# Editing a minibinder against a Streptomyces maturase-domain protein

The target was a group II intron maturase-specific domain-containing protein from Streptomyces, possibly just one domain of it, and the binder was a 69-residue minibinder.

Target sequence: MVHLDEGFDFLGFNIRKYSGKTLIKPSKEAVKRITETVREMTRSLCQAPTTEVIRHLNPAIKGWSTYYRGAVSSEIFASLDHYMWKRMWRWAVRRHPRKSKQWILDKYWGKYLYPARKDSWVFGDKETGKYLCKFAWTRITRHIPVKGTVVQG

Starting binder sequence: MKLTDEQIIEIVKYLASQLPDNADELDFYQAAVKYLEENGLEENRQAVFDKIDEYEDKSENFVAYIKSQ

The site was rich in positive charge. The target's helices presented Arg39, Arg43, Lys86, Arg87, Arg90 and Arg94 alongside the nonpolar Trp85, Trp89 and Val93. A loop containing Pro97, Arg98, Lys99 and Ser100 led on to a helix bearing Lys101 and Ile104.

In the starting binder, helix 2 laid Leu26, Tyr29, Gln30 and Val33 on the surface around target Val93 and Pro97. Helix 3 faced the target's arginines with Phe49, Asp50, Asp53, Glu56 and Asp57.

All structures and binding outcomes here were predicted from modelled complexes, and none was measured. Each mutant was made from, and compared with, the best design so far, called the parent.

## 1. Phe49His and Asp57Arg

The mutant combining Phe49His and Asp57Arg was predicted to bind far more weakly than the starting design. In the parent's helix 3, Phe49 rested against target Arg94, and Asp57 formed salt bridges with target Arg39, Arg87 and Arg90. The mutant could not be placed reliably on the target. An arginine facing other arginines would plausibly be repelled, although the effects of the two edits could not be separated.

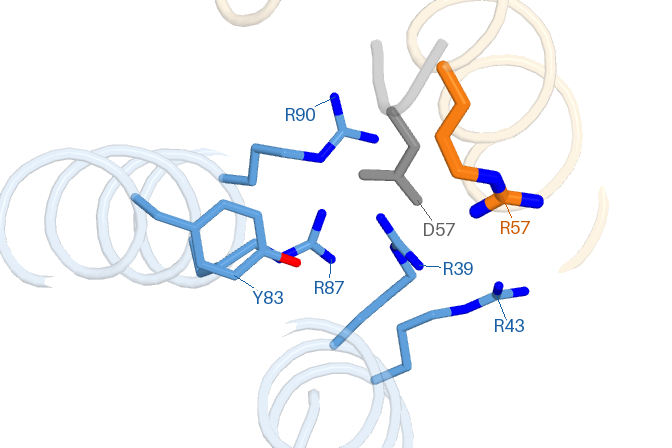
Asp57Arg is shown with the old side chain in gray, the new one in orange, and target Arg39, Arg43, Tyr83, Arg87 and Arg90 in blue. These views use one predicted model apiece and draw its polar contacts as dashes; the text goes by what most predictions agree on, which may be fewer bonds.

## 2. Glu37Lys

With Glu37Lys, predicted affinity was lower. Glu37, on binder helix 2, had paired with target Arg98. No dependable complex emerged for the mutant, so the explanation is an inference: lysine put a positive charge beside another positive charge.

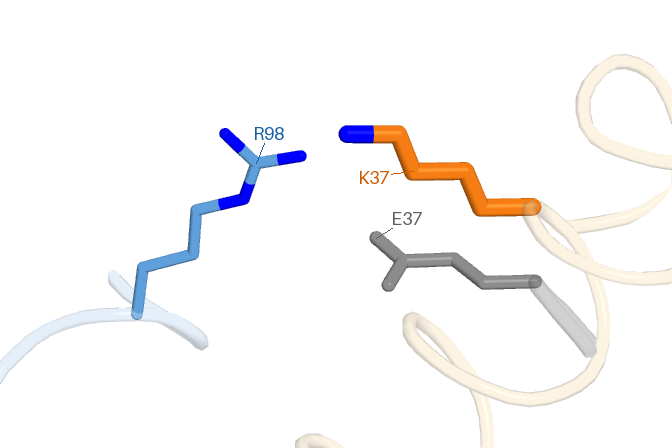
Glu37Lys is shown beside target Arg98.

## 3. Asp57Asn

Asp57Asn was expected to give a weaker binder. Asparagine is about the size of aspartate but neutral, so it cannot form salt bridges with target Arg39, Arg87 and Arg90. The mutant's placement was uncertain, but so conservative an edit suggested that the charge itself mattered in this parent.

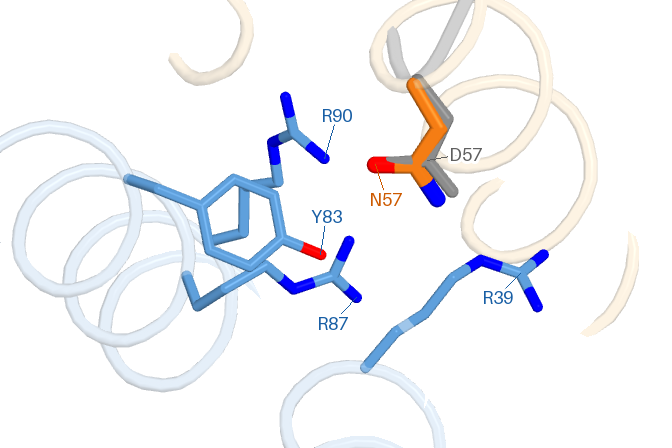
Asp57Asn is laid onto the parent's pose, near target Arg39, Tyr83, Arg87 and Arg90.

## 4. Arg45Lys and Phe49Leu

Carrying Arg45Lys and Phe49Leu, this mutant was predicted to bind worse. On the parent's helix 3, Arg45 only grazed target Pro97, while Phe49 lay against target Arg94. Both edits preserved broad chemical character, yet the modelling found no convincing arrangement. With no new contacts to inspect, the cause remained open.

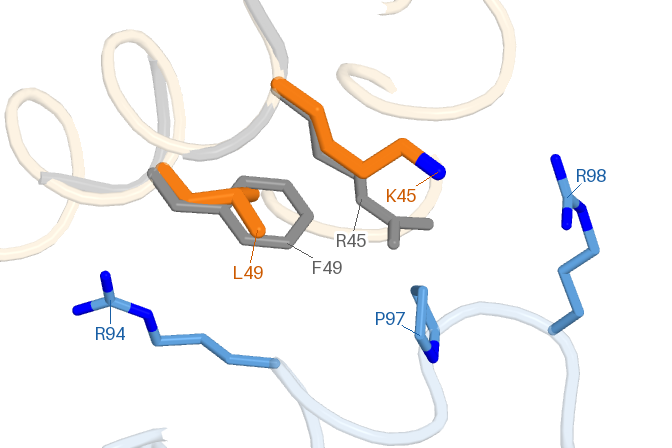
Phe49Leu and Arg45Lys are overlaid on the parent's pose, with target Arg94, Pro97 and Arg98.

## 5. Leu26Lys

Leu26Lys left predicted affinity about the same. Leu26, on binder helix 2, had packed against target Val93, Lys101 and Ile104. The lysine touched target Val93, Ser100 and Lys101 and hydrogen-bonded to the backbone of Pro97 and Lys99. Binder Glu25 gained a hydrogen bond to target Trp89, and binder Asp53 switched a salt bridge from target Arg87 to Arg94. Gains and losses may have cancelled, and the parent was retained.

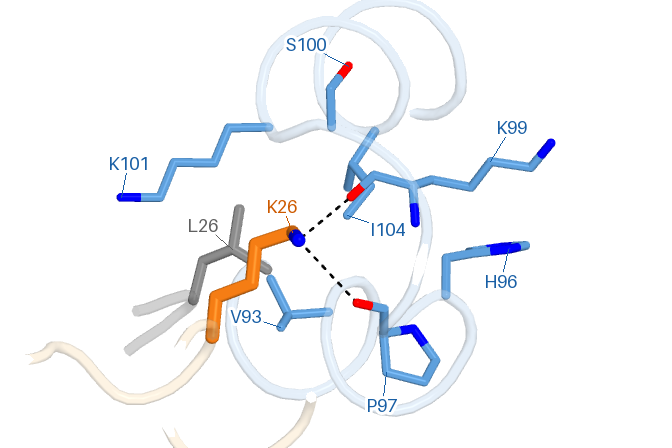
Leu26Lys is shown among target Val93, His96, Pro97, Lys99, Ser100, Lys101 and Ile104.

## 6. Gln46Asn

The Gln46Asn mutant was predicted to bind better and became the parent. On binder helix 3, the glutamine had brushed target Cys46 and Arg94, and the asparagine, an amide shorter by one carbon, made similarly faint contact with target Gln47 and Arg94. These contacts did not explain the gain.

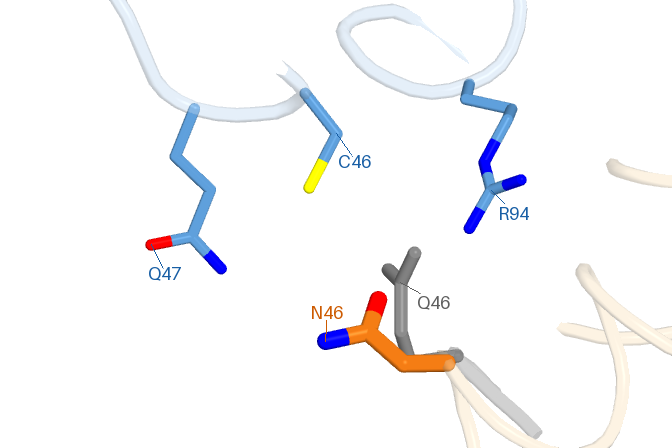
Gln46Asn is shown near target Cys46, Gln47 and Arg94.

## 7. Phe49Tyr

Predicted affinity was essentially unchanged by Phe49Tyr, which was not kept. Either ring lay against target Arg94, so the added hydroxyl seemed to offer little. Binder Leu26 lost contact with target Pro97, and binder Arg45 lost a hydrogen bond to the backbone of target Arg94, at no evident net cost.

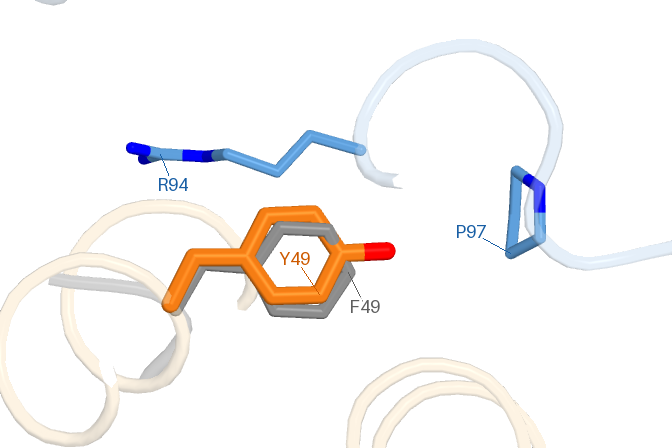
Phe49Tyr is shown with target Arg94 and Pro97.

## 8. Phe49Glu

With Phe49Glu, the binder was predicted to bind far more tightly. Where the ring had simply leaned on target Arg94, the glutamate formed salt bridges with target Arg43, Arg87, Arg90 and Arg94 and packed against Arg90. A carboxylate probably suited this cluster because it could balance charges that a neutral side chain could not.

The binder also shifted. Its Leu26 left target Val93, Pro97 and Ile104 for Trp85 and Trp89, adding a backbone hydrogen bond to Trp89, so some of the gain may have come from the new seating. The parent now carried Asn46 and Glu49.

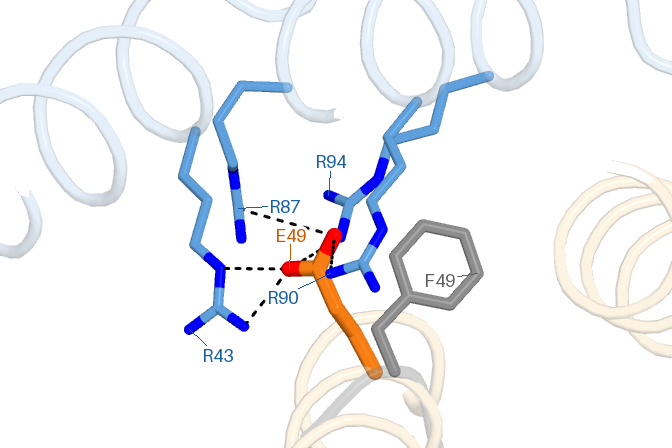
Phe49Glu is shown with the old binder laid onto the new pose, amid target Arg43, Arg87, Arg90 and Arg94.

## 9. Glu25Ala

The Glu25Ala mutant was predicted to bind about as well as the parent and was set aside. Glu25, on binder helix 2, had packed against target Lys86 and formed a salt bridge with it, whereas alanine made no lasting contact. Binder Asp53 took up a salt bridge with that lysine, perhaps compensating.

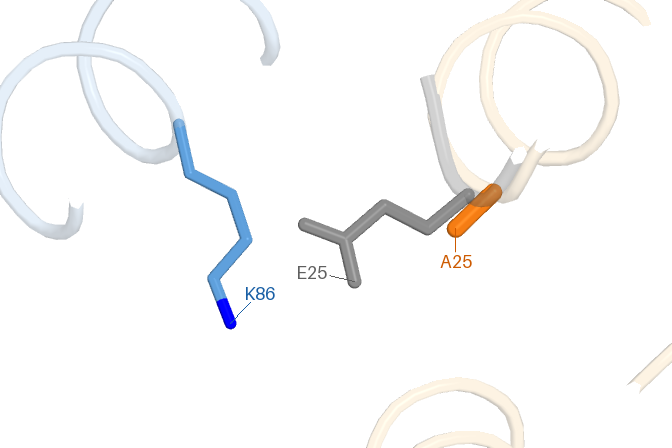
Glu25Ala is shown beside target Lys86.

## 10. Val33Tyr

Val33Tyr was expected to make a much weaker binder. The valine on binder helix 2 had nestled against target Val93, Arg94 and Pro97, and tyrosine lost the Val93 contact. Binder Tyr29 also lost its packing and hydrogen bond with target Arg94, and binder Glu37 came away from target Pro97. The large ring probably disturbed a close fit that a compact side chain allowed.

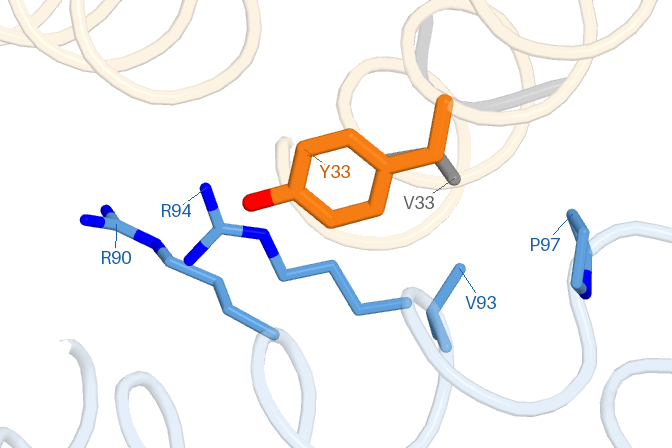
Val33Tyr is shown with target Arg90, Val93, Arg94 and Pro97.

## 11. Tyr29Asp and Val33Tyr

Together, Tyr29Asp and Val33Tyr gave far lower predicted affinity. Binder Tyr29 had lain across target Arg90, Val93 and Arg94, hydrogen-bonding to Arg94. The aspartate instead touched target Trp89 and formed a salt bridge with Arg90, while binder Glu49 lost its own bridge to that arginine. Binder Tyr33 contacted target Arg90, Val93 and Arg94 but not Pro97. Since Val33Tyr alone had been very costly, the effect of Tyr29Asp was unclear, beyond its failure to rescue the mutant.

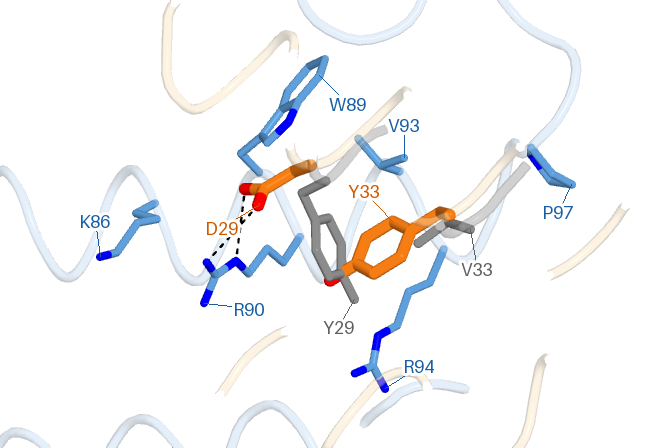
Tyr29Asp and Val33Tyr are shown with target Lys86, Trp89, Arg90, Val93, Arg94 and Pro97.

## 12. Asp5Glu and Glu25Ala

Pairing Asp5Glu with Glu25Ala made no appreciable difference to predicted affinity, and neither was kept. Position 5, on binder helix 1, had no stable target contact with either acid. As in mutant 9, target Lys86 lost binder Glu25 and gained binder Asp53, again suggesting that the Glu25 salt bridge was replaceable.

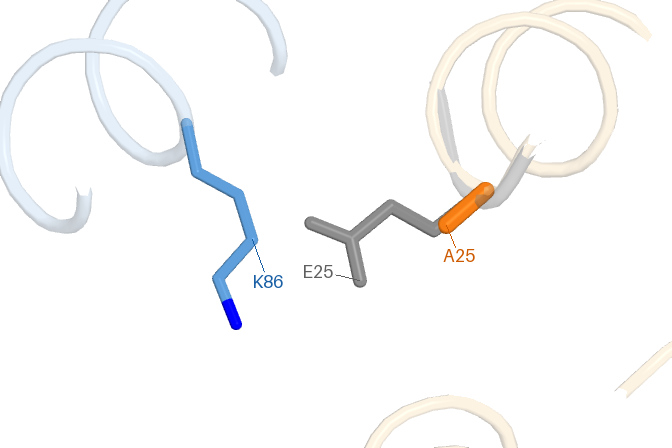
Glu25Ala is shown with target Lys86.

## 13. Glu38Asp and Glu49Arg

The mutant with Glu38Asp and Glu49Arg was predicted to bind far worse. Binder position 38 lost a marginal contact with target Arg98. Position 49 lost all its salt bridges, and the new arginine merely lay against target Arg94. The binder moved, taking its Leu26 off target Trp85 and Trp89 and back to Val93. Charge reversal at 49 was the likelier cause, although it was not tested alone.

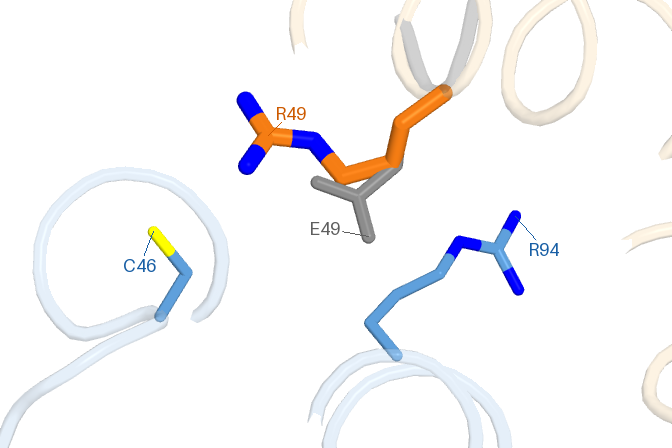
Glu49Arg is shown near target Cys46 and Arg94, with the old binder laid onto the new pose.

## 14. Val33Asp and Asn46Glu

Predicted affinity was much lower with Val33Asp and Asn46Glu. In the parent, Val33 sat against target Val93, Arg94 and Pro97, and Asn46 by now hydrogen-bonded to target Arg43 and Arg94 and packed against Arg43. The mutant yielded no trustworthy complex. Placing a charge against a largely nonpolar patch may have hurt, as may losing the amide's hydrogen bonds.

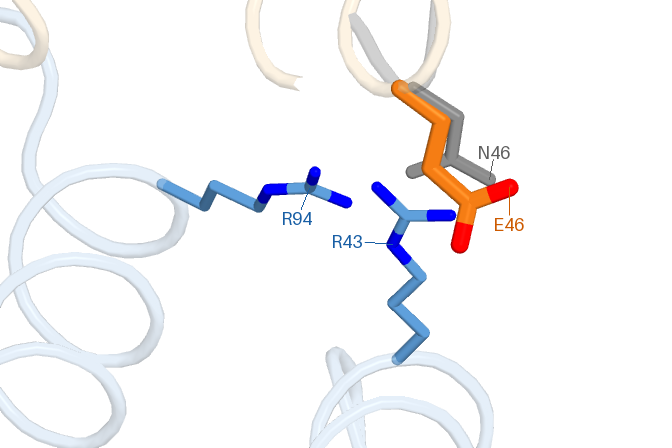
Asn46Glu is laid onto the parent's pose, beside target Arg43 and Arg94.

## 15. Asn46Glu

With Asn46Glu alone, the binder was predicted to bind far more weakly, so mutant 14 could not be blamed specifically on Val33Asp. The glutamate lost the asparagine's hydrogen bonds and only skimmed target Arg94. The binder shifted, its Leu26 trading target Trp85 and Trp89 for Val93 and Ile104. An acid was therefore not automatically favored near arginines. Glutamine and glutamate had both fared worse than asparagine, suggesting that side-chain length mattered here.

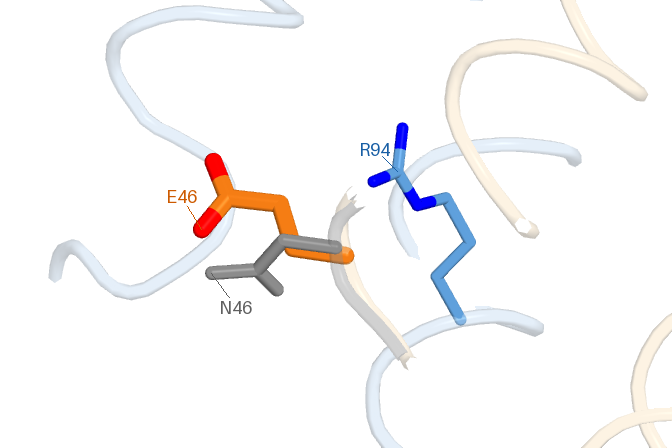
Asn46Glu is shown near target Arg94, with the old binder superimposed on the new pose.

## 16. Phe28Gln

The Phe28Gln mutant was expected to be a far weaker binder. Neither side chain at this position in binder helix 2 made steady contact with the target. Even so, the pose changed: binder Leu26 left target Trp85 and Trp89, and binder Asp57 gained a salt bridge with target Arg39. Direct contacts at 28 offered no explanation, but the phenylalanine may have supported the binder's own fold.

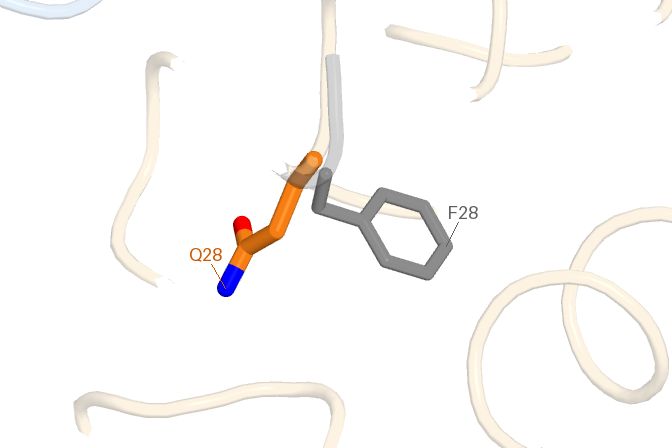
Phe28Gln is shown with the old binder laid onto the new pose and no target residue near enough to draw.

## 17. Glu37Asn and Glu38Leu

Glu37Asn with Glu38Leu gave higher predicted affinity, and both were kept. On binder helix 2, Asn37 stayed against target Pro97 but gave up the salt bridge to Arg98. Binder Leu38 packed against that arginine, which Glu38 had scarcely reached, while binder Asn46 lost its hydrogen bond to target Arg43. An arginine has a hydrocarbon stem as well as a charged tip, so nonpolar packing may have outweighed the lost polar contacts. Neither edit was tested alone.

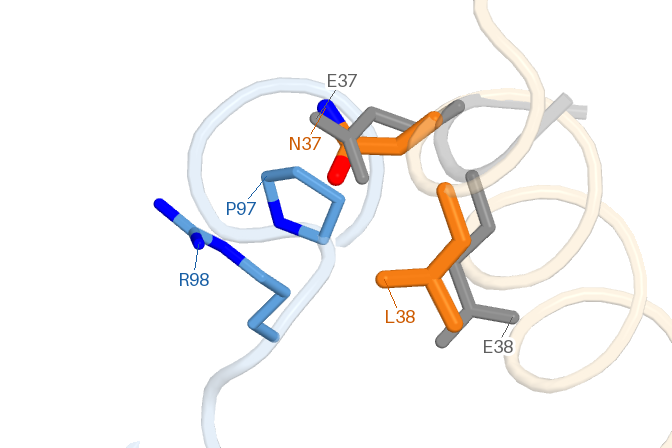
Glu37Asn and Glu38Leu are shown with target Pro97 and Arg98.

## The final design

Mutant 17 was the best overall. It carried Glu37Asn, Glu38Leu, Gln46Asn and Phe49Glu and was predicted to bind far more tightly than the starting design, with a confidently modelled interface.

Final binder sequence: MKLTDEQIIEIVKYLASQLPDNADELDFYQAAVKYLNLNGLEENRNAVEDKIDEYEDKSENFVAYIKSQ

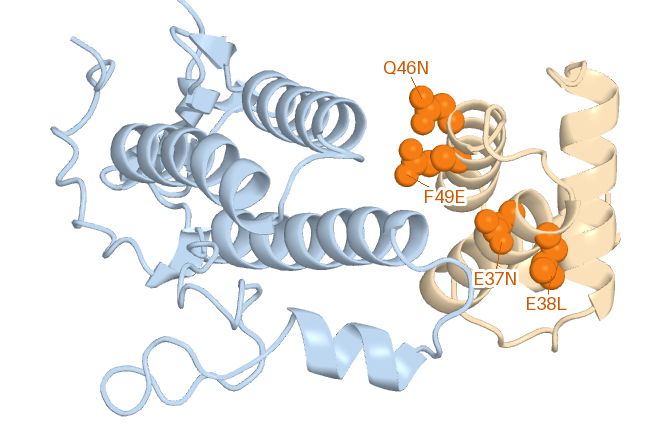
The whole final complex is shown with the target in pale blue, the binder in pale orange, and side chains that differ from the start as orange spheres.

## What this target wants from a binder

On binder helix 3, the predictions favored well-placed acids, above all Glu49 amid target Arg43, Arg87, Arg90 and Arg94. Binder Asp50, Asp53 and Glu56 extended this network to target Arg39 and Lys86, while a short neutral amide did best at 46.

On binder helix 2, they favored close packing: Leu26 against target Trp85 and Trp89, Tyr29 and Gln30 around target Val93, and a compact Val33 beside target Pro97. The binder pair Asn37 and Leu38 suited the target's Pro97 and Arg98. Binder Phe28 was worth keeping despite its lack of target contact, whereas Glu25 was dispensable.

The predictions argued against lysine at binder position 37, a bulky ring at 33 and glutamate at 46. Arginine at 49 or 57 also looked unfavorable, though each was tried only alongside another edit. Neutralizing binder Asp57 lowered predicted affinity in the starting design, but that residue was not among the final contacts, so its importance may have depended on how the binder sat.